Predicted effects of sequence swaps in an antibody Fv against a Bacillaceae acylphosphatase

The target was an acylphosphatase from Bacillaceae, and the binder was an antibody Fv with a heavy chain (HC) and a light chain (LC), each numbered sequentially from its own first residue.

Target sequence: MECWLMKVYGRVQGVGFRYFTQTEALTLNINGWAKNEDDGTVTVYAIGTASSLEAFLTKVETGPPFAKVKKVTVNKQEEWTNPSTFQIR

Starting binder sequence: VH: EVQLVESGGGLIQPGGSLRLSCSASEFDFSASYMTWVRQAPGKGLEWVSIIVPGGDAYYADSVKGRFSISRDDSRNTLYLQMNSLRAEDTAVYYCARLRNRDDNESEYSPFDIWGQGTMVTVSS VL: QSALTQPPSASGSPGQSVTISCTGTRSDVGRYNPVSWYQQHPGKAPKLIISEANKRASGVPARFSGSKSGNRASLTVSGLQTEDEADYYCSSVNALIARAVFGTGTKVTVL

Predicted structure:
């Protein structure tokens, strides 16, 4: 189990991005959360197996149809708490 | 005042083609999600197509392959190219804006601005 | 092609309340597929009255209210007035597949 903190850049707010992310996380058994930031980015906190997180990153990089994802950065976390679900914040 | 004005409707024979236009004013058209919605006489509203900023387009199954939505951001104009027209395409065609909200409370926007519509009649 | 299900008509006397249902599948009317409501008078374009299931658009009277539970949304017009006689449509946008759907429409008659 790993924890990745992602920052998503582009046209990614107001486009159903957090809902898309939650839906993909549930399919891939990813716990965590997604949050809109004041700078127009979305922060995604994701916990799962390494293989599930790689598949999840591919989905996040694609985004939902109304979004245009420009860049995703990933920072692997050494300490984390595993929430029981995937939340929208 | 924010406005959408459709034009280009008319009478056409089955199998024909027609191009609708929708002129937008007083909002940022290039950043907007734009939509065509139609209403057959005496019937309900039916979604036809959405085009996003940057030009990606999505269609209802009933029109896919026959209709093409496009936009000219320099002229603030939305288009609907309708080919292989059928009697069941007879309707008032509305353009509408899908409101793009910036606040954290909403992930989706409603159709908040509508034009007055243009009538398309497909008849022999 | 799918549509959200609405009753074809509803009626009430002035001052009464009318409630219109809008039912879809879970993919059409879910937690993050919020329902909007539109009013259409004869010969006019639709007008947004409720967004996000329960938020009135600017200038819409307080007698219009909306709610949602599961895959069912409701529009209530309380204190019914003669100008409320119109067709009403629900709609949702599914951002996951870039599709919109409208309800079948409800004609409200003021008796």
């Amino acid at each position: 189990m790993e924890c990745w903190l992602m920052k998503v850049y582009g046209r990614v707010q107001g486009v159903g991005f957090r809902y898309f992310t939650q839906t993909e996380a549930l399919t891939l058994n990813i716990n965590g959360w997604a949050k809109n930031e004041d700078d127009g980015t979305v922060t995604v906190y994701a916990i799962g197996t390494a293989s599930s997180l790689e598949a999840f990153l591919t989905k996040v990089e694609t985004g939902p149809p109304f979004a245009k994802v420009k860049k995703v950065t990933v920072n692997k976390q050494e300490e984390w708490t595993n929430p029981s679900t995937f939340q929208i914040r | 005042e924010v406005q959408l004005v459709e034009s280009g409707g008319g009478l056409i024979q089955p199998g024909g083609s027609l191009r609708l236009s929708c002129s937008a004013s007083e909002f940022d058209f290039s950043a907007s999600y734009m939509t065509w919605v139609r209403q057959a006489p005496g019937k309900g509203l039916e979604w036809v197509s959405i085009i996003v900023p940057g030009g990606d387009a999505y269609y209802a199954d009933s029109v896919k392959g026959r209709f093409s939505i496009s936009r000219d951001d320099s002229r603030n104009t939305l288009y609907l190219q309708m080919n292989s027209l059928r009697a069941e395409d007879t309707a008032v065609y509305y353009c509408a804006r899908l409101r793009n909200r910036d606040d954290n409370e909403s992930e989706y926007s409603p159709f908040d601005i509508w034009g007055q519509g243009t009538m398309v009649t497909v008849s022999s | 092609q799918s549509a959200l299900t609405q009753p074809p008509s509803a009626s009430g006397s002035p001052g009464q309340s009318v409630t219109i249902s809008c039912t879809g599948t879970r993919s059409d009317v879910g937690r993050y597929n919020p329902v909007s409501w539109y009013q259409q008078h004869p010969g006019k374009a639709p007008k947004l009255i409720i967004s996000e299931a329960n938020k009135r658009a600017s200038g819409v009277p307080a007698r219009f209210s909306g709610s949602k539970s599961g895959n069912r949304a409701s529009l209530t017009v309380s204190g019914l007035q003669t100008e409320d006689e119109a067709d009403y449509y629900c709609s949702s946008v599914n951002a996951l597949i870039a599709r919109a759907v409208f309800g079948t429409g409800t004609k409200v008659t003021v008796l």

All structures and outcomes reported here were computed, the outcomes by scoring the predicted binding interface, and none was measured in the laboratory.

Trial 1 made the swap L96I in CDR-L3 of the LC. According to the structural model, L96I strongly decreased binding to the target, and the parent sequence was kept. In the parent, LC L96 lay against the aromatic rings of target Y19 and F20. The model could not place I96 reliably, so its contacts cannot be read. Isoleucine is as greasy as leucine but branches closer to the backbone, so the likely problem was side-chain shape rather than polarity.

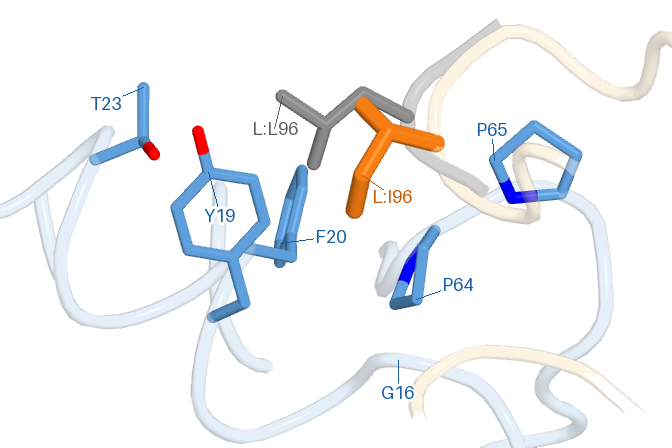
LC L96I, with the old side chain in gray, the new one in orange and target residues, including Y19 and F20, in blue. In every panel, a dashed line is a polar contact in that particular model; a bond that most other predictions lack is treated as absent in the text.

Trial 2 joined two neighboring swaps in CDR-H2 of the HC, V52G/P53Y. For this variant, the predicted binding affinity declined, and the parent sequence stayed in place. HC V52 had packed against target F66, while HC P53 made only slight contact with target R11. Neither new residue was positioned with confidence. Glycine has no side chain to cover F66, which may have contributed, but the trial cannot separate that loss from the effect of the bulky tyrosine next to it.

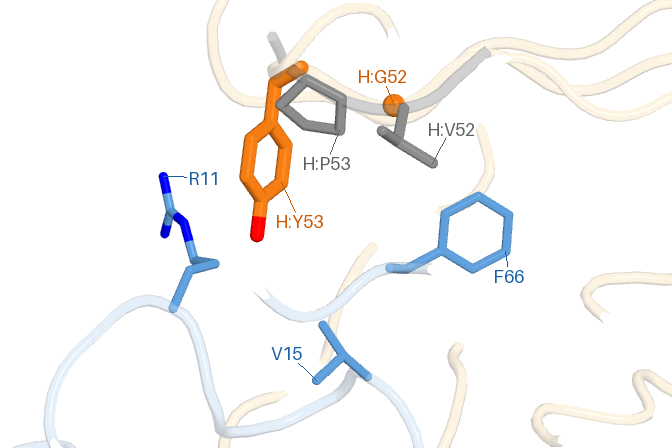
HC V52G/P53Y, shown with target residues R11, V15 and F66.

Trial 3 combined one swap in each chain, HC P53A in CDR-H2 and LC N33R in CDR-L1. Under HC P53A/LC N33R, the interface with the target was predicted to become weaker, and the parent sequence was not replaced. HC A53 kept the same marginal contact with target R11 that P53 had. LC N33 had grazed target Y19, whereas R33 held no lasting contact with the target. Elsewhere, HC Y33 now packed on target R11, and HC E107 hydrogen-bonded to the backbone of target R18. Those gains did not offset the decline. A long, charged arginine without a partner is a plausible cost, although the two swaps were not tested apart.

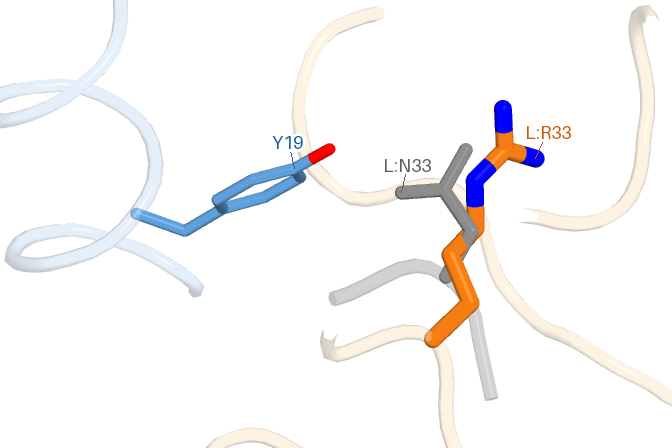
LC N33R, shown with target residue Y19.

Trial 4 made the swap N104D in CDR-H3 of the HC. On the predictions, the N104D mutant looked like a step backward, and the parent sequence was retained. Both the asparagine and the aspartate only brushed target R18 and N36. A negative charge near R18 might have been expected to help, yet no firm contact formed. The contacts do not explain the decline.

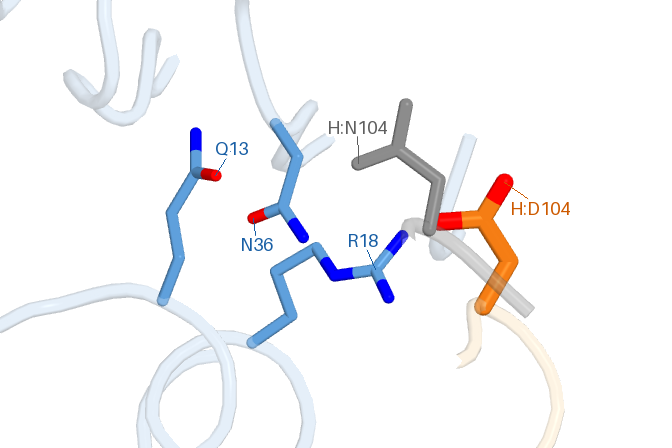
HC N104D, shown with target residues Q13, R18 and N36.

Trial 5 made the swap A98L in CDR-L3 of the LC. Against the parent sequence, the A98L variant was predicted to lose heavily on affinity, and it was not carried forward. The small LC A98 had packed against target P65 and F66. L98 could not be placed with confidence. The likeliest reading is one of size: a methyl group fitted against this proline and phenylalanine, and the larger leucine side chain did not.

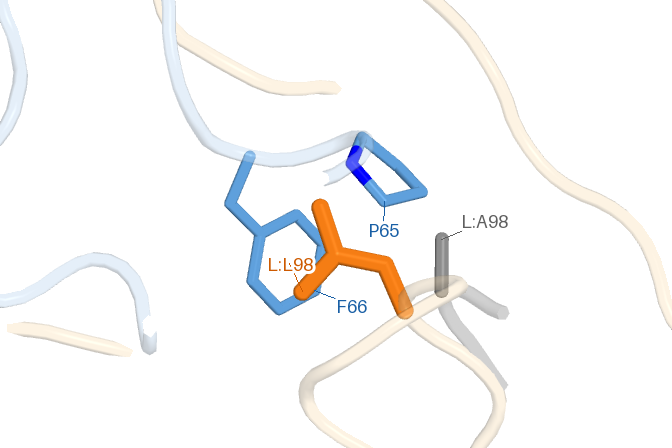
LC A98L, with the variant laid onto the earlier design's pose and target residues P65 and F66 drawn.

Trial 6 returned to LC position 96 with the swap L96F. According to the structural model, L96F sharply decreased binding to the target, and the parent sequence stood. The original leucine packed on target Y19 and F20, while the position of F96 was too uncertain to interpret. An aromatic ring might seem a natural partner for two aromatic residues, but phenylalanine is bulkier and more rigid than leucine. Together with L96I, this suggests that the site is sensitive to shape as well as to greasiness.

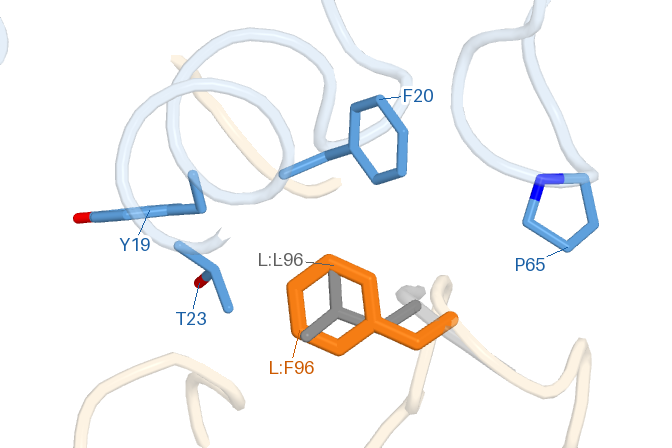
LC L96F, shown with target residues Y19, F20, T23 and P65.

Trial 7 made the swap P110T near the end of CDR-H3 in the HC. For the P110T variant, the predicted binding affinity improved, and it became the new parent sequence. Neither P110 nor T110 had a steady contact with the target, so the contacts do not account for the gain. Proline restricts the backbone in a way that threonine does not, and an indirect effect on the loop is possible, but nothing in the predicted contacts confirms it.

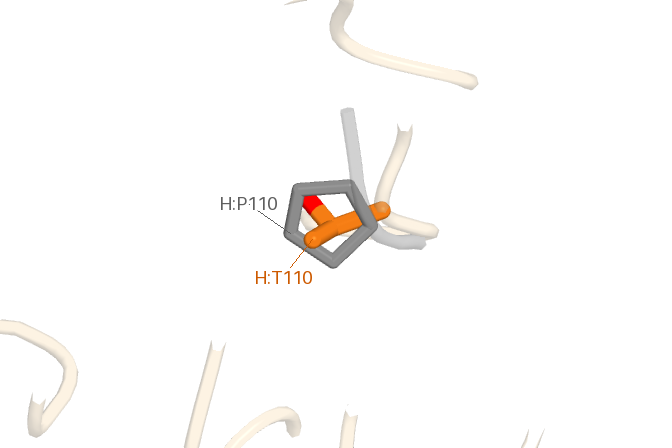
HC P110T, where no target residue is close enough to be drawn.

Trial 8 made the swap E107S in CDR-H3 of the HC, on the background carrying T110. Under E107S, the interface with the target was predicted to become stronger, and the variant became the parent sequence. This was surprising from the contacts alone. E107 had formed a salt bridge with target R18, hydrogen bonds to the backbone of target G16 and F17, and packing on G16. S107 only skimmed G16 and Y19. HC N100 did gain packing on target F66, but that hardly seems to balance the losses, and the improvement remains largely unexplained.

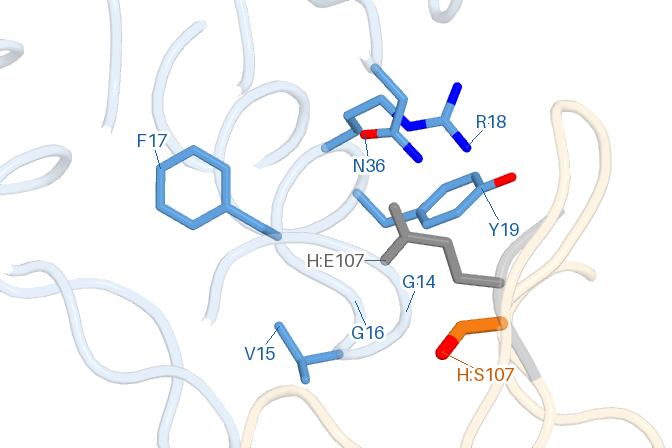
HC E107S, shown with target residues including G16, F17 and R18.

Trial 9 made the swap D102R, also in CDR-H3 of the HC. On the predictions, the D102R mutant looked like a step backward, and the parent sequence was unchanged. D102 had bridged to target R18 and hydrogen-bonded to the backbone of target G14, V15 and G16, besides packing on G14. R102 replaced all this with a hydrogen bond to target Q13. HC Y108 gained packing on target V15 and F66, while HC N100 lost its packing on F66. The probable reason is charge: aspartate complements R18, whereas arginine carries the same positive charge as R18.

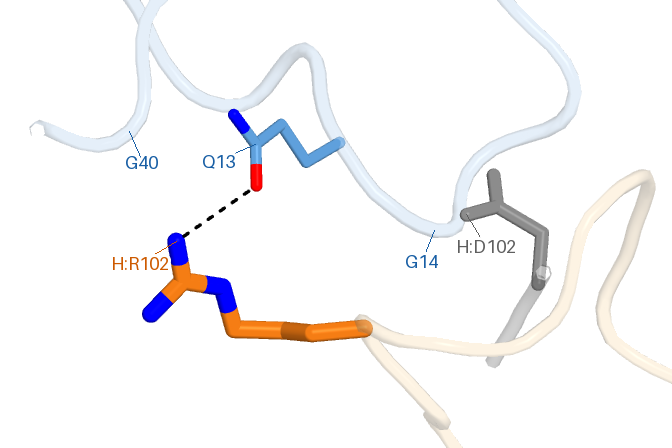
HC D102R, with the old binder laid onto the new pose and target residues Q13, G14 and G40 drawn.

Trial 10 combined HC D103F in CDR-H3 with LC L96A in CDR-L3. Against the parent sequence, the HC D103F/LC L96A variant was predicted to lose badly on affinity, and it was dropped. The backbone of HC D103 had hydrogen-bonded to target R18 and Y19, and LC L96 had packed on target F20. Neither replacement could be placed reliably. Alanine offers much less surface to F20 than leucine does, which may have hurt, but the bulky phenylalanine in the HC changed at the same time.

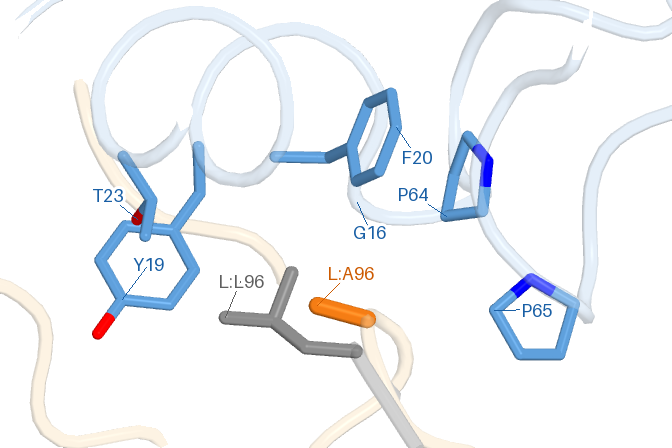
LC L96A, shown with target residues including Y19 and F20.

Trial 11 combined HC S107D in CDR-H3 with LC A95L in CDR-L3. According to the structural model, HC S107D/LC A95L increased binding to the target, and the pair was carried forward as the parent sequence. HC D107 formed a salt bridge with target R18, hydrogen bonds to the backbone of G16 and F17, and packing on G14 and G16. LC A95 had packed on target F66 alone, and L95 extended that packing to V15 and G16. HC Y33 also packed on target R11, and the backbone of HC S106 hydrogen-bonded to R18. In exchange, HC N100 lost its packing on F66, and HC D102 lost its salt bridge with R18 and its hydrogen bond to the backbone of G14. Restored negative charge and added greasy surface are both reasonable explanations, but their shares cannot be separated.

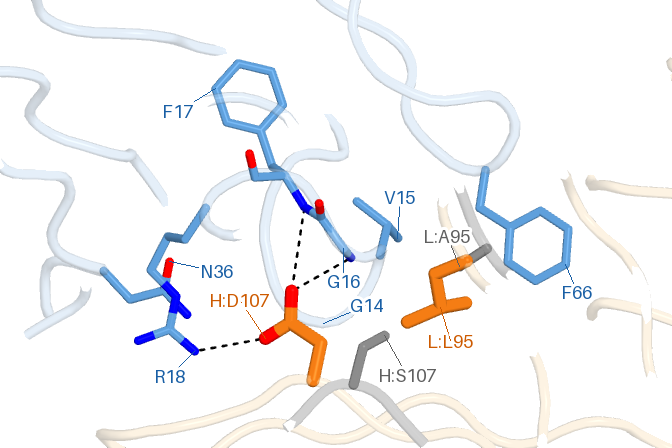
HC S107D and LC A95L, shown with target residues including G16, R18 and F66.

Trial 12 made the swap Y33F in CDR-H1 of the HC. For the Y33F variant, the predicted binding affinity held steady, and the parent sequence was kept. Y33 had hydrogen-bonded to target R11 and to the backbone of target F66, while its ring packed on both residues. Phenylalanine lacks the hydroxyl group, so the hydrogen bonds disappeared, but the packing remained. HC P53 also lost packing on R11, and HC L98 on F66. The ring therefore appears to supply most of what this position contributes in the model.

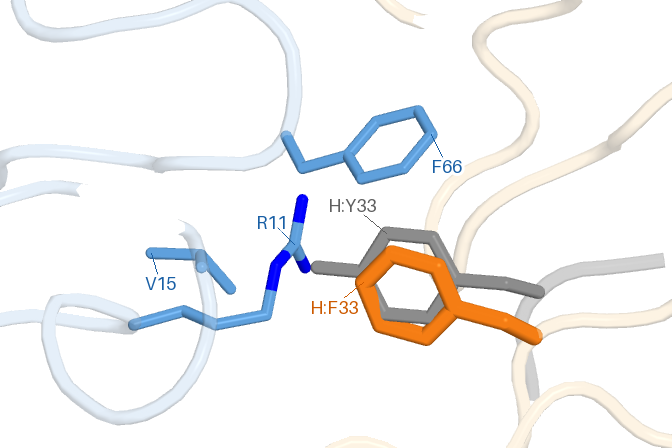
HC Y33F, shown with target residues R11, V15 and F66.

Trial 13 made the swap D107K in CDR-H3 of the HC. Under D107K, the interface with the target was predicted to become much weaker, and the parent sequence remained. The salt bridge to target R18, the hydrogen bonds to the backbone of G16 and F17, and the packing on G14 and G16 were all lost, and K107 settled on no steady contact. HC D102 also lost its hydrogen bond to target N36, and HC D103 and N104 lost their backbone hydrogen bonds to R18. The backbone of HC P53 gained one to R11. Placing a positive lysine where an acid had faced R18 probably caused repulsion.

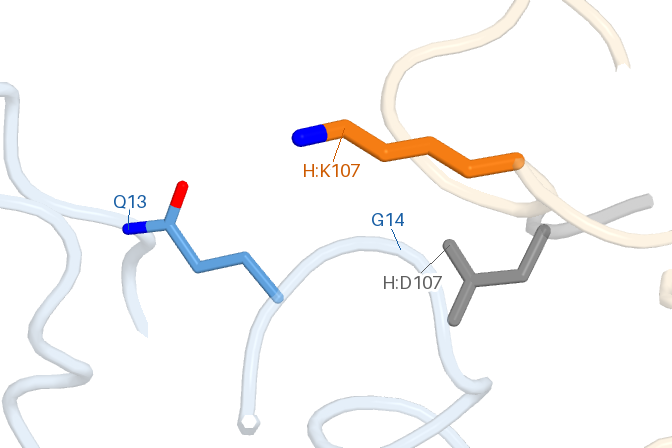
HC D107K, with the old binder laid onto the new pose and target residues Q13 and G14 drawn.

Trial 14 joined two swaps in CDR-H3 of the HC, N100L/D103T. On the predictions, the N100L/D103T mutant looked like a wash, and the parent sequence was not replaced. N100 had packed on target G14, and L100 reached V15 as well. At position 103, the hydrogen bond to target R18 came from the binder's backbone, and it persisted with threonine. That fits the small effect, since a backbone contact need not depend on the side chain.

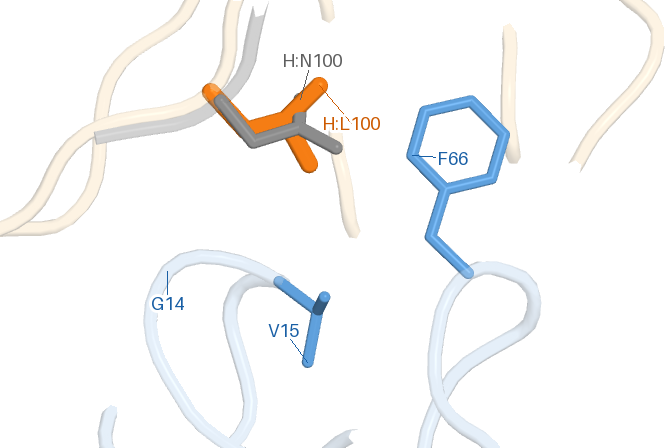
HC N100L, shown with target residues G14, V15 and F66.

Trial 15 combined HC N104I in CDR-H3 with LC L96M in CDR-L3. Against the parent sequence, the HC N104I/LC L96M variant was predicted to tie on affinity, and it was not adopted. The backbone of HC residue 104 kept its hydrogen bond to target R18, and I104 added packing on target R89. LC M96 held the packing on target Y19 and F20 and added G16. Methionine is greasy, flexible and unbranched, which may be why it was tolerated where isoleucine and phenylalanine were not.

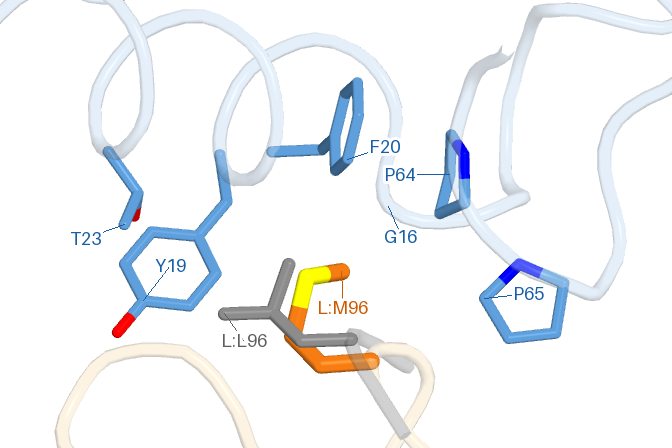
LC L96M, shown with target residues including G16, Y19 and F20.

The best design overall was the parent sequence set in trial 11. It differs from the starting binder by HC E107D, HC P110T and LC A95L, and its predicted binding was far better than that of the start.

Final binder sequence: VH: EVQLVESGGGLIQPGGSLRLSCSASEFDFSASYMTWVRQAPGKGLEWVSIIVPGGDAYYADSVKGRFSISRDDSRNTLYLQMNSLRAEDTAVYYCARLRNRDDNESDYSTFDIWGQGTMVTVSS VL: QSALTQPPSASGSPGQSVTISCTGTRSDVGRYNPVSWYQQHPGKAPKLIISEANKRASGVPARFSGSKSGNRASLTVSGLQTEDEADYYCSSVNLLIARAVFGTGTKVTVL

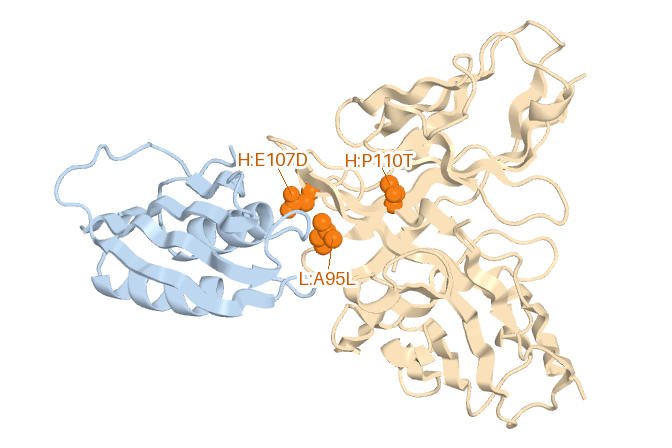
The whole final complex, with the target in pale blue, the binder in pale orange and the side chains that differ from the start as orange spheres.

The predictions favor a binder that surrounds target F66 with greasy side chains and presents acidic ones to target R18. Around F66, the final model uses HC Y33, I50, V52 and L98 with LC L95 and A98. An aromatic ring suffices at HC 33, LC 98 should stay small, and leucine at LC 95 is favored, though only as part of a pair. LC 96 needs a flexible, greasy side chain against Y19 and F20: leucine served well and methionine was tolerated alongside another swap, while isoleucine and phenylalanine are to be avoided. Near R18, positive charge at HC 102 or 107 is best avoided. Aspartate at HC 107 is supported by the large loss with lysine, but serine there also outscored the original glutamate, so an acid is not strictly required. HC 103 and 104 contact R18 through their backbones and accepted some side-chain changes in paired swaps, although N104D alone was unfavorable in the earlier background. Threonine at HC 110 is favored for reasons the contacts do not show.